The starting design is an antibody Fv set against a bacterial SUF system NifU family Fe-S cluster assembly protein. Its heavy-chain loops reach a target strand and the end of the last helix, while its light-chain loops lie along that helix and the strand's far end. All structures and outcomes here are model predictions, not measurements, and real binding may differ.

Target: MELDNINSLYNDILIEHYQRPFNKKIIENYNIKQEGINPSCGDELELYLKINNQKVEDLSFQGKGCSVSIASASIMCYLISTLKEYNIKDIKDLIDNIIDYIKGKIEYENIFNENFRELKQEFQDLLALKDIYKIPVRLKCALLSWITLKEILEELT

Starting design: VH: QVQLVQSGAEVKKPGASVKVSCKASGYTFTNYRMHWVRQAPGQRLEWMGWIHSIIDIPRYSQKFQDRVTITRDTSTTTAYMELSSLRSEDTAVYYCALGERKEIRTPFDIWGQGTMVTVSS VL: DIVMTQSPDSLAVSLGERATINCKSSQSVFLDNLQRNLLAWYQQKPGQPPNLLIYWASKRASGVPDRFSGSGSGTDFTLTISSLQAEDVAVYYCHQYVKGVYTFGGGTKVEIK

In silico complex, binder last:
Amino acid sequence: MELDNINSLYNDILIEHYQRPFNKKIIENYNIKQEGINPSCGDELELYLKINNQKVEDLSFQGKGCSVSIASASIMCYLISTLKEYNIKDIKDLIDNIIDYIKGKIEYENIFNENFRELKQEFQDLLALKDIYKIPVRLKCALLSWITLKEILEELT
Amino acid sequence: QVQLVQSGAEVKKPGASVKVSCKASGYTFTNYRMHWVRQAPGQRLEWMGWIHSIIDIPRYSQKFQDRVTITRDTSTTTAYMELSSLRSEDTAVYYCALGERKEIRTPFDIWGQGTMVTVSS
Amino acid sequence: DIVMTQSPDSLAVSLGERATINCKSSQSVFLDNLQRNLLAWYQQKPGQPPNLLIYWASKRASGVPDRFSGSGSGTDFTLTISSLQAEDVAVYYCHQYVKGVYTFGGGTKVEIK
Repeated sequence: MELDNINSLYNDILIEHYQRPFNKKIIENYNIKQEGINPSCGDELELYLKINNQKVEDLSFQGKGCSVSIASASIMCYLISTLKEYNIKDIKDLIDNIIDYIKGKIEYENIFNENFRELKQEFQDLLALKDIYKIPVRLKCALLSWITLKEILEELT
Repeated sequence: QVQLVQSGAEVKKPGASVKVSCKASGYTFTNYRMHWVRQAPGQRLEWMGWIHSIIDIPRYSQKFQDRVTITRDTSTTTAYMELSSLRSEDTAVYYCALGERKEIRTPFDIWGQGTMVTVSS
Repeated sequence: DIVMTQSPDSLAVSLGERATINCKSSQSVFLDNLQRNLLAWYQQKPGQPPNLLIYWASKRASGVPDRFSGSGSGTDFTLTISSLQAEDVAVYYCHQYVKGVYTFGGGTKVEIK
């Protein structure tokens, strides 16, 4: 995997998530699922959510495709799984900012407004997705999981 | 396998309210959005709103949001639609409907038999 | 709101002939991340609830005869009954389920000529 504009630490984060993806499985207690498809890379993804009391209790994925799409889905499941006390409306707002960050529209620090300031230290795996937008084919791979989750949360909020 | 059975026909006066029930059977009432759709005589189908079987927050069509209340009772696997301040234009068959899939965006595979509500002046 | 417009309002077709029903949406019903057109077709007979025929614009629901087919993408969609049968006399509705308010077309009544 060649991410020329990312130092060796950020490459190690992507490799870790690709080789040992977090929650790449079907959680048995899910109550919502949604498919995501990126034909440019042949990426196919399915998200599984357990939502209760307007909070995400669990989030997992299955899928196939390029290493960036798998790593990004793993990063998403890992980070969002730490937000069990957040309302889905707040999670949706955070995801909108994360999508803008991956697209290169805002910097990492600008993801975290006053409602999310404590997450800046915990969400540093997102730095592995820095500058992906400079390679347009990889951008769609990186966004696939995040857009799929956004589309679920849009219908629930 | 899943069946939706609605309460019986109702005749109401203008200004009254009506509450239509929709009981789901043959499935675990855990992962469905129950939709409500009405059809005035000779008119198109009109979506009114939905409630998720688990997430107890309804969504309403803007047209109805001031007069409709959609609720559910998981212990009886029943959803309810209440329409208030009835007018003669509210004379219609009211349907509950759902998609059998757990996908968030799904067509309506399963429909109730319909409940005729007549608002007579 | 996405406005769904059907044409014609009514259609008379001889038994065994082709019936063609059109549906146009005011906005695209294609969801890029799903790679699907979120467009359905329903059949409704008098005194009955609607019955799902087609979803994803072109996928037949379980038990629907092969003579029913859906086509189109984006904003323009067609339901075709390749060889009309007597039991196909009904009103047909298109329906978008892509976002927000789910809306239906005005219906097309199909009759035997």

Residues are numbered sequentially along each chain.

Q: Light-chain Leu31 rests against target Glu151, Asp32 grazes target Ile37 and Lys140, and Leu34 meets target Glu35. What follows from Leu31 to Phe, Asp32 to Asn and Leu34 to Ile?

A: The trial ranks far worse than the start. No reliable pose emerges, so neither new contacts nor individual blame can be assigned.

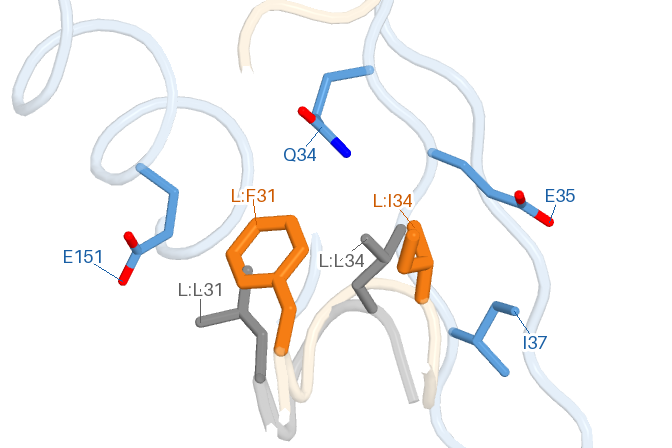
Light-chain Leu31 to Phe and Leu34 to Ile near target Glu35 and Glu151, with old side chains gray, new ones orange and target residues blue. Each close-up shows one of several predicted models, with close polar atoms joined by dashes; some don't hold up in repeat predictions, and the text doesn't count them.

Q: What about light-chain Leu31 to Ile alone, beside target Glu151?

A: Computed binding goes down. Ile hardly reaches Glu151, and light-chain Tyr102 loses its hydrogen bond to target Glu155. Branching nearer the backbone probably fits less well.

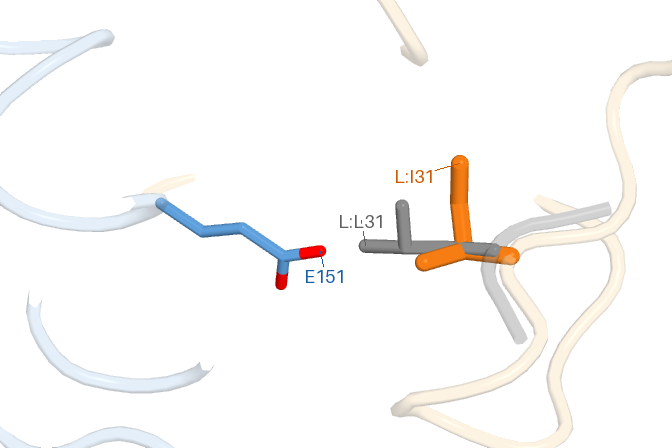
Light-chain Leu31 to Ile, with target Glu151.

Q: Heavy-chain Ile57 lies against target Gln54. How does Ile57 to Gln fare?

A: It ranks better and becomes the running best. Gln keeps the same contact. A polar side chain may suit this polar neighbour, though no new bond explains the gain.

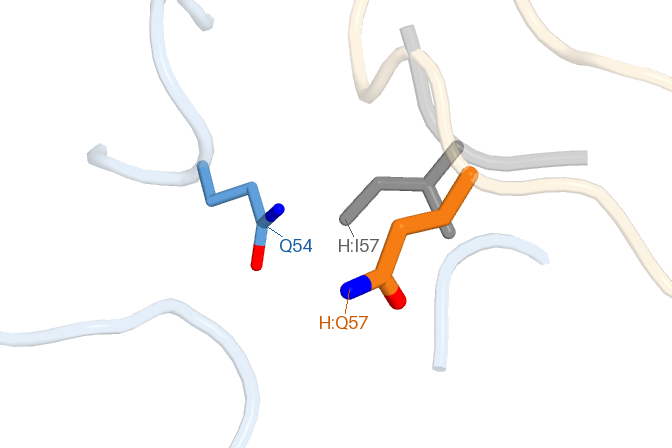
Heavy-chain Ile57 to Gln, with target Gln54.

Q: Heavy-chain Lys102 touches target Tyr30 and pairs backbones with target Lys33, Glu103 lies against that lysine, and Ile104 sits among target Ile32, Ile152, Glu155 and Leu156. What do Lys102 to His, Glu103 to Arg and Ile104 to Leu do?

A: Together they are predicted to strengthen binding, and all are carried forward. His adds contact with target Asn31 and Lys33 and a hydrogen bond to the Asn31 backbone. Arg forms a salt bridge with target Glu46 despite the like charge of Lys33, and Leu keeps Ile's neighbours. The added polar bonds plausibly help, but the credit cannot be divided.

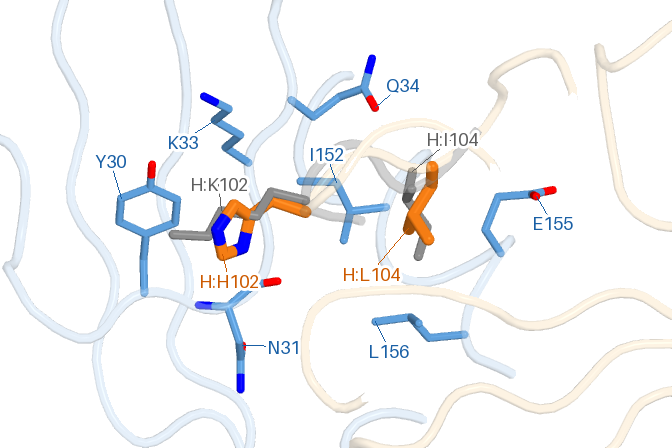
Heavy-chain Lys102 to His and Ile104 to Leu, with target Tyr30, Asn31, Lys33, Ile152 and Leu156.

Q: Light-chain Asn33 pairs backbones with target Ile37, hydrogen-bonds to target Thr148 and touches target Ile147 and Glu151. What does Asn33 to Arg bring?

A: It is predicted to destabilize the complex greatly. Arg gains a salt bridge to Glu151 and a bond to the target Glu35 backbone, but loses the Thr148 hydrogen bond. The contacts alone hardly explain so large a drop; this spot between strand and helix may be too tight for Arg.

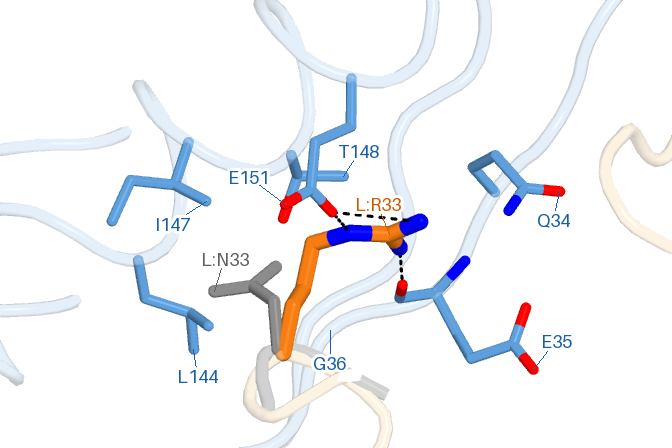
Light-chain Asn33 to Arg, with target Glu35, Ile147, Thr148 and Glu151.

Q: Heavy-chain His52 touches target Ile32. What comes of His52 to Tyr?

A: Computed binding goes up, and Tyr joins the running best. It spans target Ile32 and Leu156, while heavy-chain Arg33, Ile54 and Arg59 gain hydrogen bonds to the target backbone. The larger ring likely covers this hydrophobic patch better and settles its neighbours.

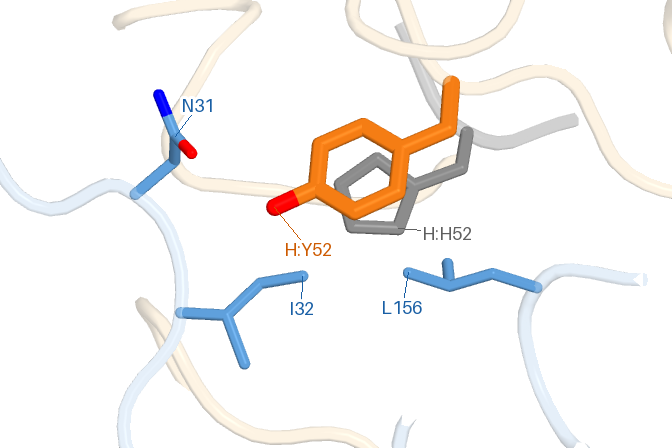
Heavy-chain His52 to Tyr, with target Ile32 and Leu156.

Q: Heavy-chain Arg103 lies along target Lys33 and forms a salt bridge with target Glu46. How does Arg103 to Phe compare?

A: It ranks far worse. Phe still touches Lys33 but cannot pair with Glu46, suggesting that the salt bridge outweighs any repulsion from the lysine.

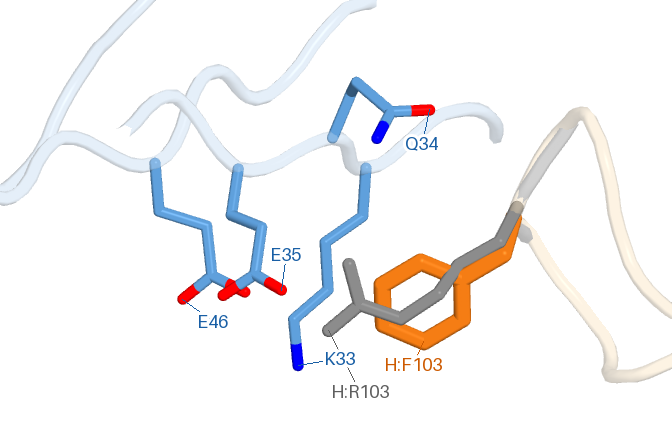
Heavy-chain Arg103 to Phe, with target Lys33 and Glu46.

Q: Heavy-chain Asp56 hydrogen-bonds to target Gln54; light-chain Gly100 skims target Glu155, and light-chain Tyr102 hydrogen-bonds to it. What happens with Asp56 to Gly, Gly100 to Glu and Tyr102 to Lys?

A: The set is predicted to weaken binding sharply. Gly56 has no lasting contact, Glu100 and Lys102 only brush Glu155, and heavy-chain Arg33 loses its salt bridge there. Disturbing the partners of Glu155 is a likely cost, though no replacement is isolated.

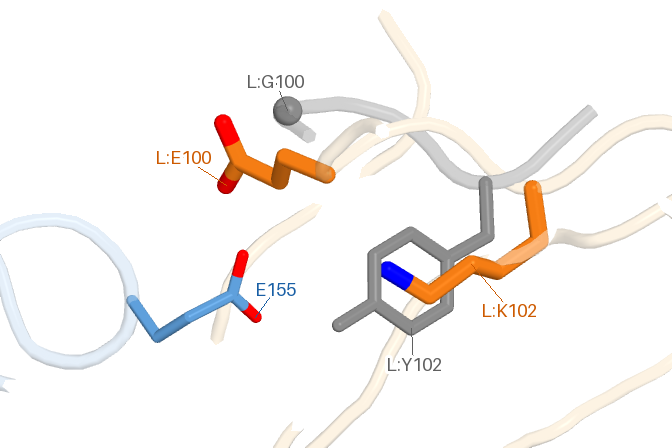
Light-chain Gly100 to Glu and Tyr102 to Lys, with target Glu155.

Q: Heavy-chain Thr30 grazes target Asn31, Ile55 meets target Gln54 and Leu156, and His102 bonds to the backbone of Asn31. What of Thr30 to Glu, Ile55 to His and His102 to Asn?

A: Computed binding drops steeply. Glu finds no stable partner, His55 scarcely reaches Leu156, and Asn102 keeps its neighbours but loses the Asn31 bond. Heavy-chain bonds to Gln54 also vanish, so several losses may add up.

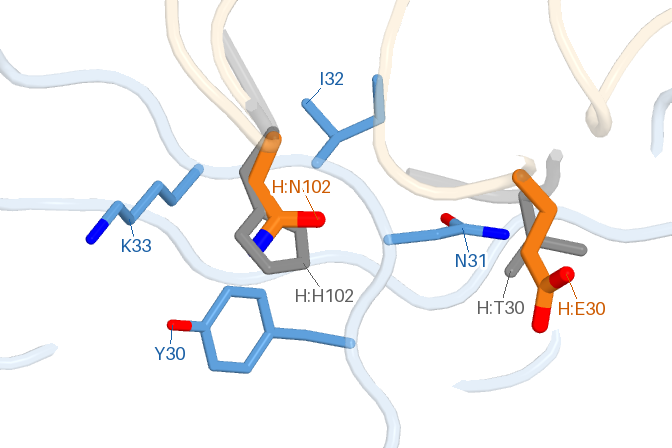
Heavy-chain Thr30 to Glu and His102 to Asn, with target Tyr30, Asn31 and Lys33.

Q: Light-chain Asp32 only brushes target Ile37 and Lys140. What is the effect of Asp32 to Ser?

A: The replacement is predicted to be harmful. Ser just reaches Ile37 and no longer meets Lys140. A weak charge attraction may be lost, but such faint contacts explain little.

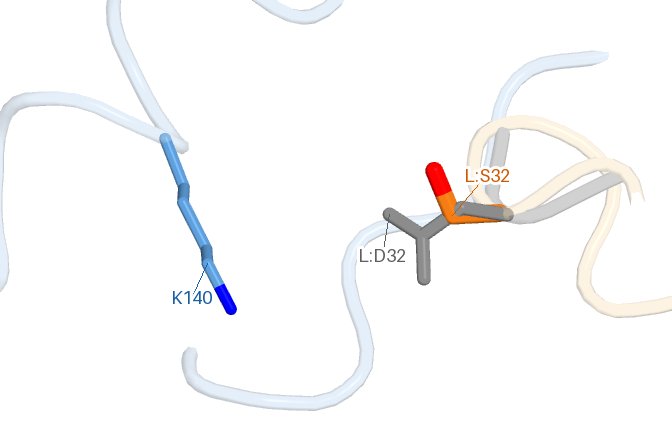
Light-chain Asp32 to Ser, with target Lys140.

Q: Heavy-chain Arg33 holds target Glu155 by a salt bridge and a bond to its backbone. How does Arg33 to Thr do?

A: This ranks worse than the running best. Thr makes no consistent target contact, presumably being too short and lacking the positive charge.

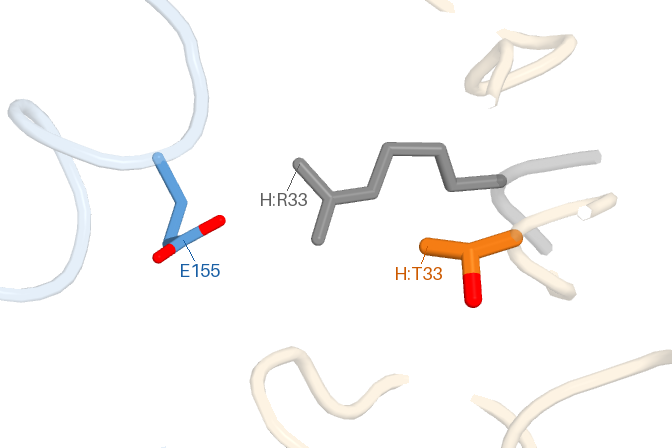
Heavy-chain Arg33 to Thr, with target Glu155.

Q: Heavy-chain Leu104 sits among target Ile32, Ile152, Glu155 and Leu156; light-chain Asp32 grazes target Lys140, and light-chain Tyr102 bonds to Glu155. What results from Leu104 to Val, Asp32 to Glu and Tyr102 to Gly?

A: The combination is predicted to weaken binding. Glu32 gains a salt bridge with Lys140, but Val falls short of Ile152 and Gly leaves Glu155. The losses seem to outweigh the gain, though their shares are unknown.

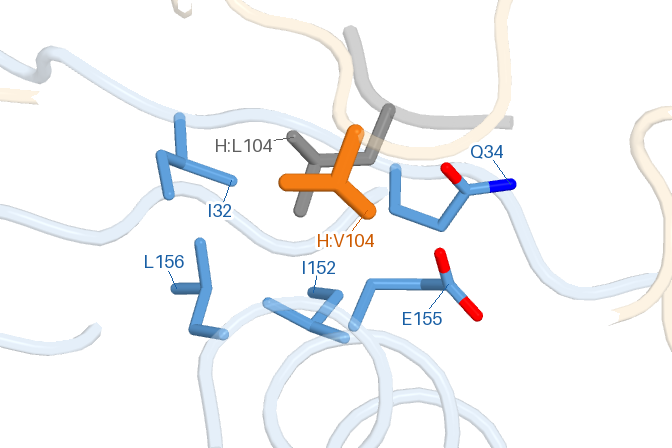
Heavy-chain Leu104 to Val, with target Ile32, Ile152, Glu155 and Leu156.

Q: And heavy-chain Leu104 to Ser alone, in that same largely hydrophobic pocket?

A: It is predicted to destabilize the complex severely. Ser hydrogen-bonds to target Gln34 but abandons target Ile32, Ile152 and Leu156. Polar bonds apparently cannot substitute for filling the pocket, as Ile and Leu do.

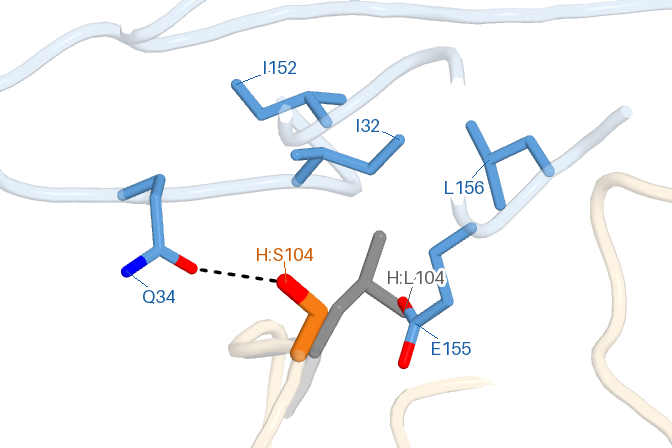
Heavy-chain Leu104 to Ser, with target Ile32, Gln34, Ile152 and Leu156.

Q: Heavy-chain Thr30 skims target Asn31, Trp50 rests against target Leu156, and Tyr52 covers target Ile32 and Leu156. Where do Thr30 to Asn, Trp50 to Ile and Tyr52 to Asp lead?

A: Computed binding goes down. Asn and Ile make no lasting contact, and Asp hardly meets Leu156. Removing both aromatic side chains probably uncovers the hydrophobic patch, though neither is tested separately here.

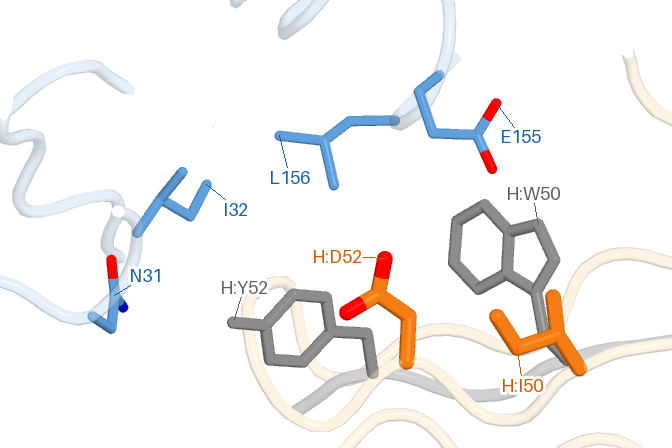
Heavy-chain Trp50 to Ile and Tyr52 to Asp, with target Ile32 and Leu156.

Q: Heavy-chain Ile54 nestles against target Asn31, Ile32 and Ile51 and pairs backbones with target Asn53 and Gln54. What does Ile54 to Trp do?

A: The design ranks far worse. Trp loses Ile32 and the backbone bond to Gln54, and heavy-chain Asp56 also lets go of Gln54. The bulky ring may push the loop out of place.

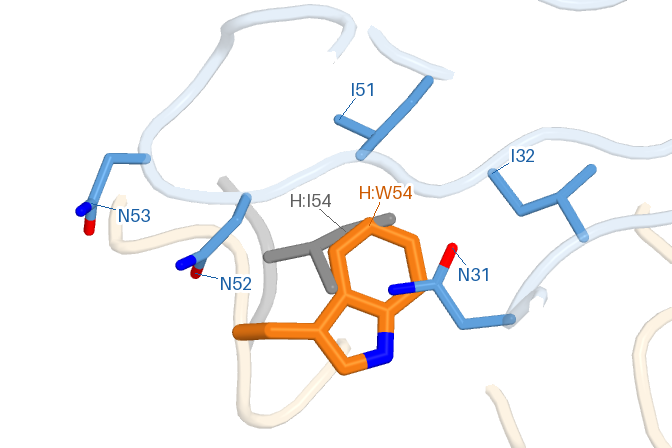
Heavy-chain Ile54 to Trp, with target Asn31, Ile32, Ile51 and Asn53.

The overall best design carries heavy-chain His52 to Tyr, Ile57 to Gln, Lys102 to His, Glu103 to Arg and Ile104 to Leu, with the light chain unchanged. It ranks far better than the start, and its predicted interface is confident.

Final design: VH: QVQLVQSGAEVKKPGASVKVSCKASGYTFTNYRMHWVRQAPGQRLEWMGWIYSIIDQPRYSQKFQDRVTITRDTSTTTAYMELSSLRSEDTAVYYCALGERHRLRTPFDIWGQGTMVTVSS VL: DIVMTQSPDSLAVSLGERATINCKSSQSVFLDNLQRNLLAWYQQKPGQPPNLLIYWASKRASGVPDRFSGSGSGTDFTLTISSLQAEDVAVYYCHQYVKGVYTFGGGTKVEIK

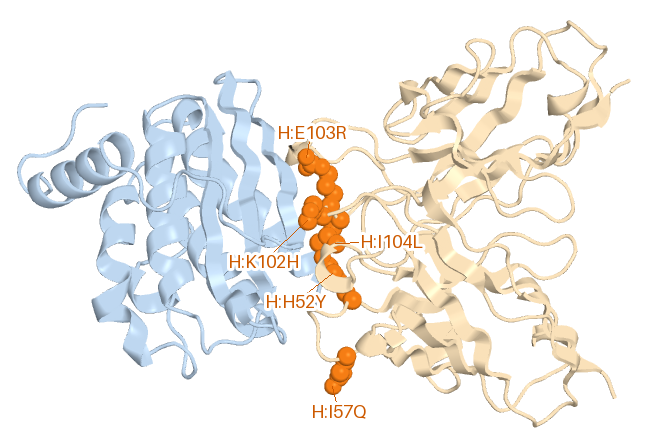
The whole final complex, with the target pale blue, the binder pale orange and side chains that differ from the start as orange spheres.

Q: What does this target want from a binder?

A: The predictions favor hydrophobic cover over target Ile32, Ile152 and Leu156: a Leu-sized side chain at heavy-chain 104, Tyr at 52 beside Trp50, and compact Ile at 54. They favor positive charges facing the target's acids, with heavy-chain Arg103 at Glu46, Arg33 at Glu155 and Arg105, never varied, at Glu154 and Glu155. Hydrogen bonds complete the fit, from heavy-chain His102 to the target strand, heavy-chain Asp56 to target Gln54, light-chain Asn33 to target Thr148 and light-chain Tyr102 to target Glu155. They also prefer Gln to Ile at heavy-chain 57, Leu to Ile at light-chain 31 and Asp to Ser at light-chain 32.

They disfavor small polar residues in the hydrophobic pocket, extra bulk at heavy-chain 54 or light-chain 33, and removing the partners of target Glu46 and Glu155. A new salt bridge or hydrogen bond does not appear to pay when it costs an existing close fit.